# Reshaping a minibinder against an AMP-dependent synthetase/ligase domain protein

The target is an AMP-dependent synthetase/ligase domain-containing protein from Bacillota, possibly just one domain of it, and the design is a 64-residue minibinder. Every structure and binding outcome here is computed rather than measured.

Target sequence: MGIWERDEGIRTAVEAGLGELAAEVRAGRHPAELAGARLELLTVSPAARGWAGAGAVPCGTVLLPGTAGPLARALNARQAVSYGTSPRDTLTFSSLEGDRLCLAVQRELVTLGGAVVEQQELVLPFSTGASPLPFLAAAGTLLLLGVPPEELPARFRLPA

Starting design: QQRFDLIPLFRYARRLRREGRRFDIDEAFRYYRREHPDVDEEAFKRFLRRYGRSFFGDFFNFEQ

This is the structural model for those sequences.
Amino acid sequence: MGIWERDEGIRTAVEAGLGELAAEVRAGRHPAELAGARLELLTVSPAARGWAGAGAVPCGTVLLPGTAGPLARALNARQAVSYGTSPRDTLTFSSLEGDRLCLAVQRELVTLGGAVVEQQELVLPFSTGASPLPFLAAAGTLLLLGVPPEELPARFRLPA
Amino acid sequence: QQRFDLIPLFRYARRLRREGRRFDIDEAFRYYRREHPDVDEEAFKRFLRRYGRSFFGDFFNFEQ
């Protein structure tokens, strides 16, 4: 899978959450660094730049910000899963209490392995220093790679 | 630690974007209180000062 980010820690959090699960993770700041290889999953950070090169990145599933509609069309993925702050996003935040953030899966999603993640809420650890949208992108990536929702709280760490 | 519902705040932020207006902490409190009448004002404003920029990005302009 590929991660298109600008040092937001998404790759680090995904690799930590996978632990011993067999998934190869590539990261790049620009589409040229991810071009040439077909990606089953591409995760796009909210800070991603270089969208003009997106057509060179073949992918099956893309996880991207809900505000990135033009990019979703340019990528031509078979499935687009959105994250953000809108009721139309698949993944969003619903509440915060101290260092606990409630992530909402607002509609069903299908993992790369074909499992269904139902509409639900997940309580995840969250620190004041963490950026919320990269946090959501990393959590969504782990879900799409097949980490069960019930295991996510124990596996998920974002660097401060 | 009080639990804060983010959904009405995201709704408020989207309204501001459509209207081209800046985020106002007093207006945000009044908007939030309509769905959460028992919310503590000081705790709510402390929460927004701590997390507001992180969650609401470019619309978070404190004219305090």
């Amino acid at each position: 899978m590929g991660i298109w980010e600008r040092d937001e820690g998404i790759r680090t959090a995904v690799e930590a959450g996978l632990g011993e699960l067999a998934a190869e993770v590539r990261a790049g700041r620009h589409p040229a660094e991810l071009a040439g290889a077909r990606l089953e999953l591409l995760t796009v950070s909210p800070a991603a730049r270089g969208w003009a090169g997106a057509g060179a990145v073949p992918c099956g599933t893309v996880l991207l910000p809900g505000t990135a509609g033009p990019l979703a069309r340019a990528l031509n993925a078979r499935q687009a899963v959105s994250y953000g702050t809108s009721p139309r996003d698949t993944l969003t935040f619903s509440s915060l209490e101290g260092d606990r953030l409630c992530l909402a899966v607002q509609r069903e999603l299908v993992t790369l392995g074909g499992a269904v993640v139902e509409q639900q809420e997940l309580v995840l650890p969250f620190s004041t220093g963490a950026s919320p949208l990269p946090f959501l992108a990393a959590a969504g990536t782990l879900l799409l790679l097949g980490v069960p929702p019930e295991e996510l709280p124990a596996r998920f760490r974002l660097p401060a | 630690q009080q639990r804060f519902d983010l959904i009405p705040l995201f709704r408020y932020a989207r309204r501001l974007r459509r209207e081209g207006r800046r985020f106002d902490i007093d207006e945000a409190f009044r908007y939030y209180r309509r769905e959460h009448p028992d919310v503590d004002e000081e705790a709510f404003k402390r929460f927004l000062r701590r997390y507001g920029r992180s969650f609401f990005g470019d619309f978070f302009n404190f004219e305090q």

The binder lies along a target strand, with backbone hydrogen bonds from its F4 and L6 to the target's L96 and S94. In helix 1, F10 rests against target T85 and F93, and R14 hydrogen-bonds to the T85 backbone. Helix 3 sets F47, Y51 and F55 over a hydrophobic target patch of F93, L96, L101, F126 and P132.

Throughout, residues numbered 85 and above are the target's, and the rest are the binder's. Each variant is built from and compared with the best design so far, the incumbent.

## 1. Q1R/R50E/Y51F/S54M

Q1R/R50E/Y51F/S54M leaves predicted affinity about as it is. Lacking a hydroxyl, F51 loses the hydrogen bond to the G98 backbone, and it also leaves F126. The longer M54 reaches F126 and T128, so gains and losses may cancel. The starting design remains the incumbent.

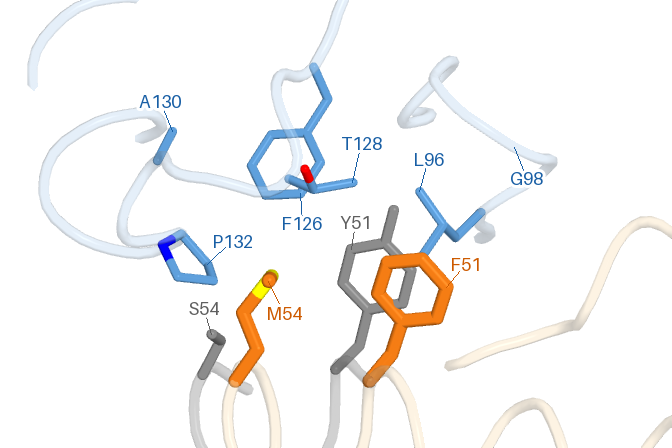
Y51F and S54M near target L96, G98, F126 and P132, with old side chains gray, new ones orange and target residues blue. Dashes in these pictures mark polar contacts in a single prediction; the text goes by what most predictions agree on, which may be fewer bonds.

## 2. L6F/F47E

L6F/F47E is modelled as a severely compromised binder and is dropped. In the incumbent, L6 lies along F93, S94 and S95 while F47 covers L96, but the variant cannot be placed reliably. A carboxylate beside hydrophobic L96 is a plausible cause, though the substitutions are not separated.

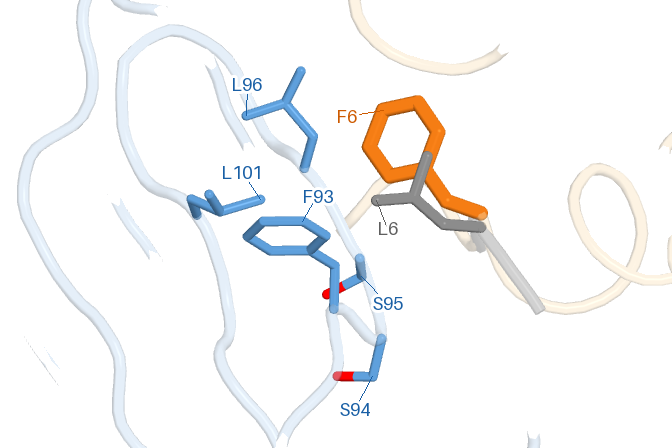
L6F laid onto the incumbent's pose, near target F93, L96 and L101.

## 3. Q2E/L6F/D38G

With Q2E/L6F/D38G, predicted affinity is roughly retained. F6 keeps the backbone bond to S94 and adds contact with L96, while Y51 loses F126 and Q1 loses G98. The ring appears tolerated in this setting, but the incumbent stays.

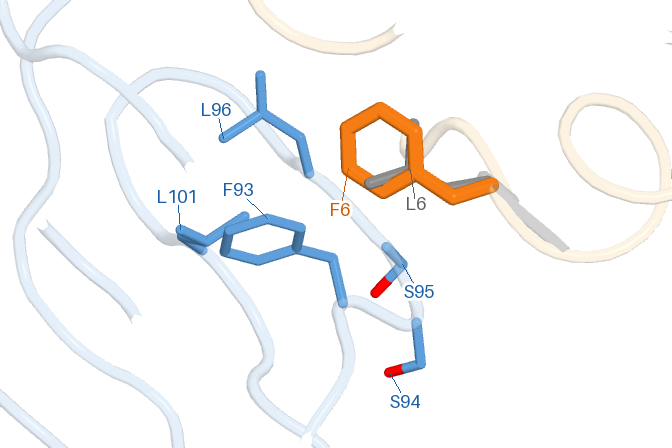
L6F beside target F93, S94, S95 and L96.

## 4. R3Y/F4W/L6N

When R3Y/F4W/L6N is introduced, computed binding is greatly weakened. All three original residues grip the target strand, R3 through a hydrogen bond to S95, and no dependable pose survives their replacement. Polar asparagine probably suits F93 poorly, although any of the three could contribute. None is kept.

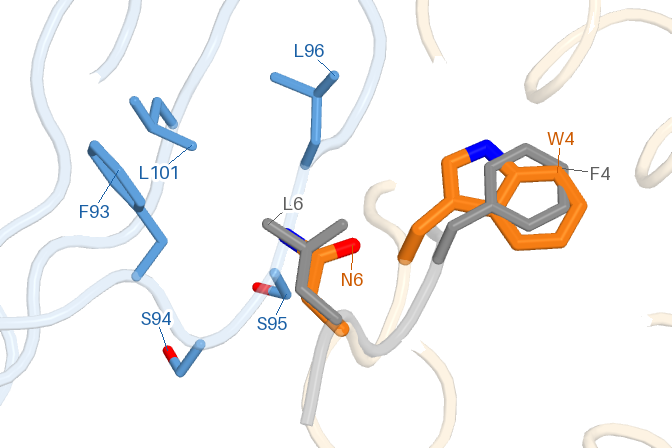
L6N and F4W laid onto the incumbent's pose, along target F93 to L96.

## 5. F10L/F55D

The predicted affinity of F10L/F55D trails that of the incumbent. F55 nestles among F93, L101, F126 and P132, whereas D55 makes no lasting contact, as might be expected of a charge facing a greasy surface. The smaller L10 also loses F93. Both phenylalanines stay.

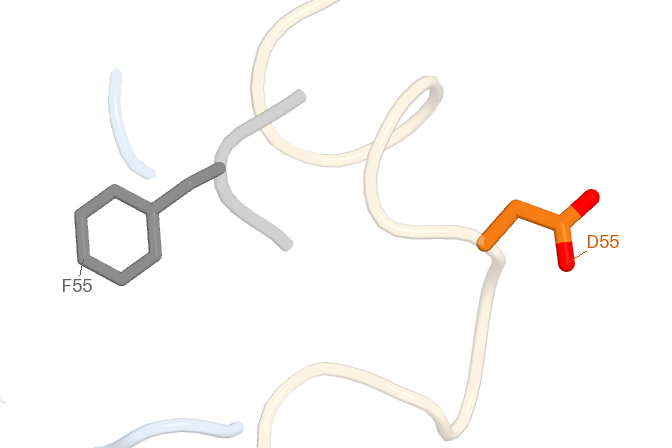
F55D, with the old binder laid onto the new pose and no target residue close enough to draw.

## 6. Q1S/I7R

Predicted binding after Q1S/I7R is stronger. S1 trades contact with G98 for a hydrogen bond to E97. R7 still leans on S94, as isoleucine does, and adds a salt bridge to E121. Either link to an acidic side chain could explain the gain, and this variant becomes the incumbent.

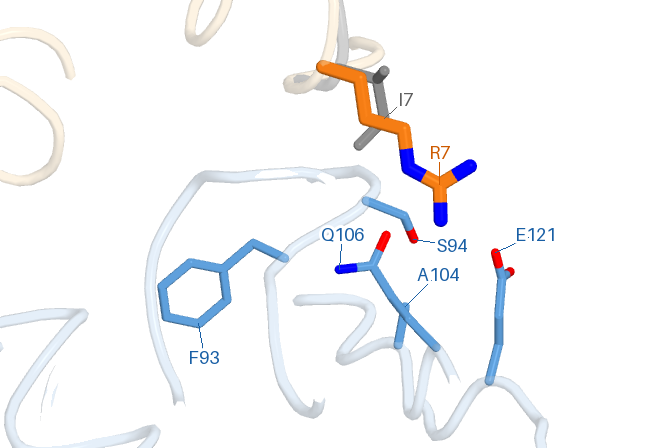
I7R with target S94, Q106 and E121.

## 7. Q2M/P8V/E27A/F60A

Q2M/P8V/E27A/F60A improves predicted affinity. The contacts do not explain why: M2 only grazes L96 and E97, like the glutamine before it, and the other positions have no steady partner. Removing a proline might stabilize helix 1. All four substitutions carry forward.

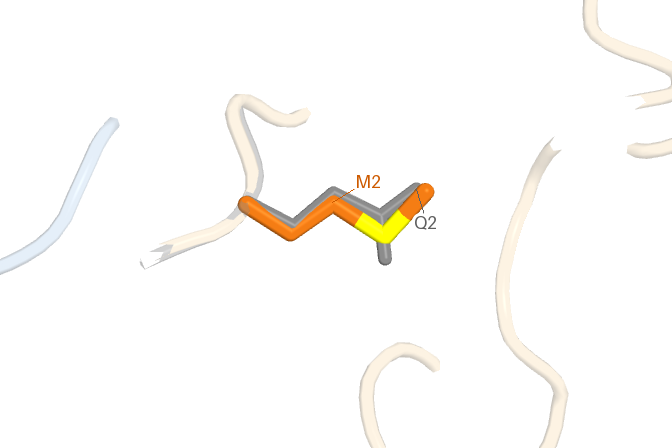
Q2M, with no target residue close enough to draw.

## 8. R7V/F10Y

R7V/F10Y behaves in prediction as a much poorer binder and is discarded. No trustworthy pose emerges. Valine cannot reproduce R7's salt bridge to E121, and tyrosine adds a hydroxyl where F10 meets T85 and F93, so lost charge pairing, crowding or both may be responsible.

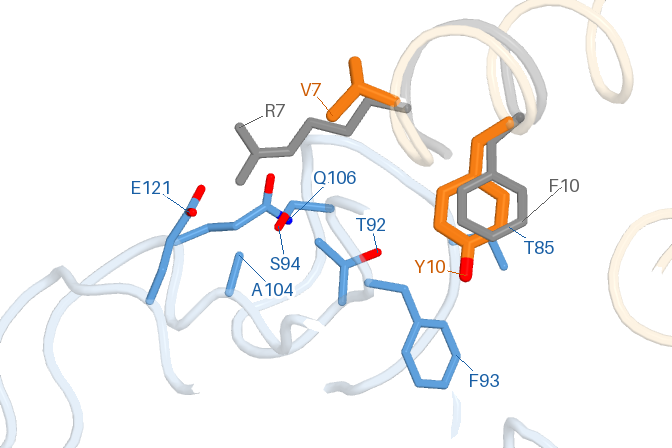
F10Y and R7V laid onto the incumbent's pose, near target T85, F93 and E121.

## 9. M2H/L6F/R7I

With M2H/L6F/R7I, predicted affinity is sharply diminished. I7 keeps S94 but gives up the E121 salt bridge. F6 extends to L96 and L101, while Y51 loses its G98 hydrogen bond and its contact with T128. The ring's extra reach apparently cannot offset these losses, and the incumbent stands.

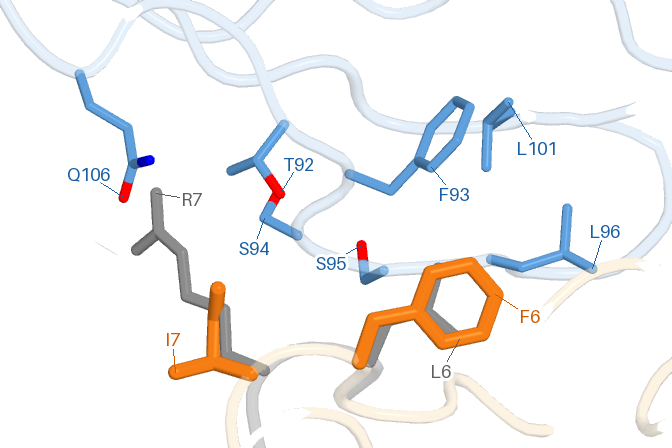
L6F and R7I against target F93, S94, L96 and L101.

## 10. F10L/F55W

Introducing F10L/F55W weakens modelled binding by a wide margin. L10 again loses F93. W55 keeps the phenylalanine's partners and adds L96, but Y51 loses both L96 and its bond to G98, suggesting that the bulky indole displaces its neighbor. Neither substitution is kept.

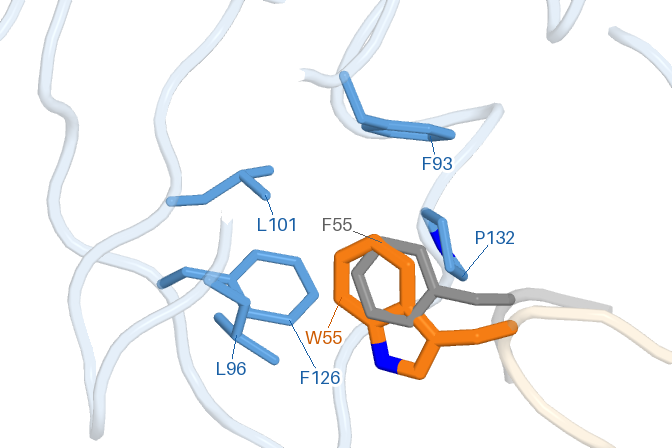
F55W among target F93, L96, L101, F126 and P132.

## 11. L6I/R7L/R50Y

The affinity expected from L6I/R7L/R50Y falls far short of the incumbent's. The variant has no reliable placement, so the cause is uncertain. Leucine removes the charge that pairs with E121, branched isoleucine may fit the strand less well, and tyrosine replaces the arginine resting on T128. The set is dropped.

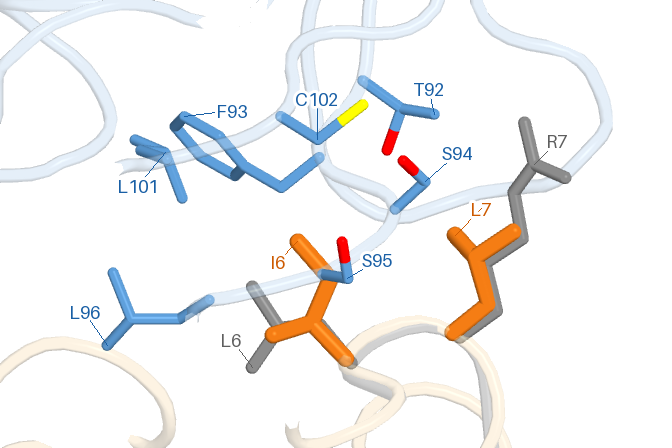
R7L and L6I laid onto the incumbent's pose, along target T92 to L96.

## 12. S54A/D58H/F59I

Computed binding after S54A/D58H/F59I is stronger. H58 reaches L133, whereas D58 has no steady contact, and a largely uncharged ring plausibly suits leucine better than a carboxylate does. A54 and I59 preserve contacts with P132 and T85, respectively. Although Y51 loses its G98 hydrogen bond, all three join the incumbent.

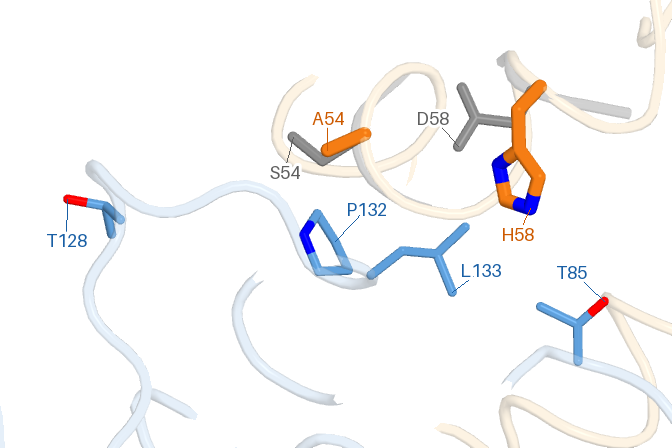
S54A and D58H near target P132 and L133.

## 13. R53P/N61P

R53P/N61P raises predicted affinity, and both prolines carry forward. Neither position holds the target before or after. Elsewhere, R7 gains a hydrogen bond to Q106 and R3 loses one to S95. Proline restricts the backbone and could reshape helix 3 or the tail, but the contacts leave the gain unexplained.

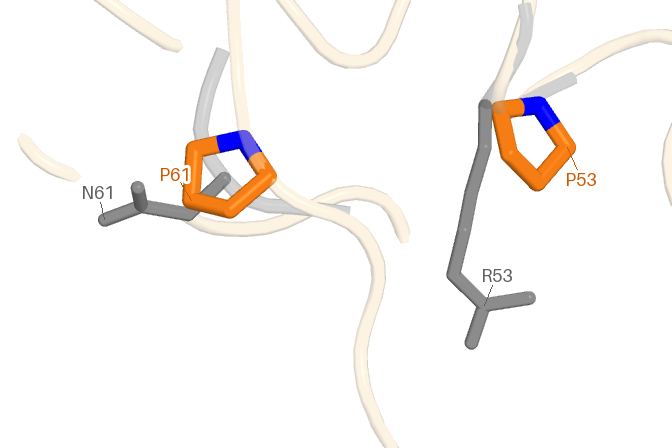
R53P and N61P, with no target residue close enough to draw.

## 14. M2Q/R7I/A54S/H58D

M2Q/R7I/A54S/H58D is modelled as a weaker binder. Each substitution restores a starting residue: I7 loses the hydrogen bond to Q106 and D58 lets go of L133, while positions 2 and 54 change little. That points toward R7 and H58 as useful without isolating either. The incumbent is unchanged.

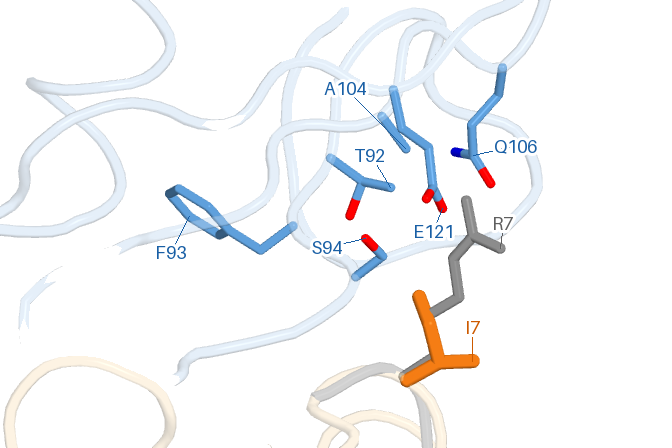
R7I with target S94, Q106 and E121.

## 15. L6F/E35Y

With L6F/E35Y, predicted affinity is diminished. L6 already reaches L96 in this incumbent, and F6 adds L101. Next door, R7 leaves S94 and pairs with E121, while Y35 has no steady target contact. The ring may nudge its neighbor, though an effect of Y35 on the fold is also possible. Neither is kept.

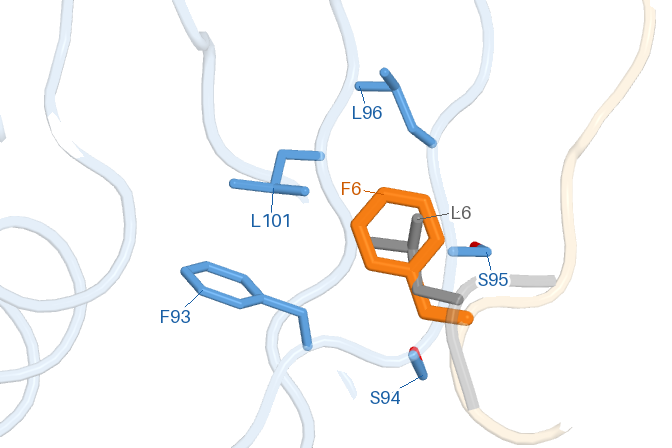
L6F beside target F93, S94, L96 and L101.

## 16. S1H/R7Y/F55I

When S1H/R7Y/F55I enters the incumbent, predicted binding is greatly weakened, and no credible pose results. The substitutions replace the hydrogen-bonding partners of E97 and Q106 and remove the ring from the hydrophobic patch. Disturbing both sides of the interface at once is probably too much, and the variant is dropped.

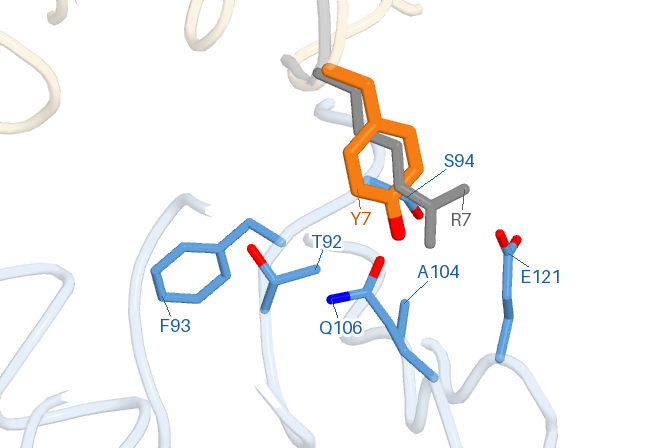
R7Y laid onto the incumbent's pose, near target S94, Q106 and E121.

## The final design

The best design is variant 13, which carries Q1S/Q2M/I7R/P8V/E27A/R53P/S54A/D58H/F59I/F60A/N61P. Its interface is modelled with confidence, and it is predicted to bind far better than the start.

Final sequence: SMRFDLRVLFRYARRLRREGRRFDIDAAFRYYRREHPDVDEEAFKRFLRRYGPAFFGHIAPFEQ

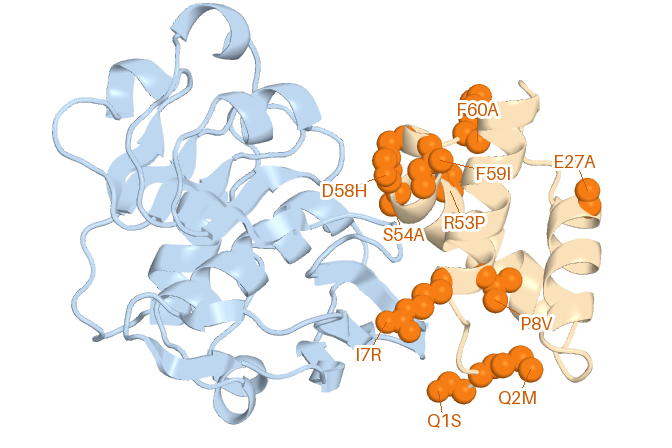
The final complex, with the target pale blue, the binder pale orange and side chains that differ from the start as orange spheres.

## What this target wants

The predictions favor a binder that pairs its backbone with the target strand through positions 4 and 6, and covers the adjoining hydrophobic surface with L6, F10, F47, Y51 and F55. Fit seems to matter more than bulk. Leucine is the safest choice at 6, where variants with phenylalanine at best break even, and every variant replacing F10 or F55 fares worse.

Around that core, they favor a small hydrogen-bonding residue at 1 for target E97, arginine at 7 to reach E121 or Q106, and histidine at 58 against L133. Changes away from the interface can also improve predicted binding.

The predictions argue against acidic residues at 47 or 55, asparagine at 6, and hydrophobic or aromatic replacements for R7. Because every variant combines substitutions, these preferences for single positions remain inferences.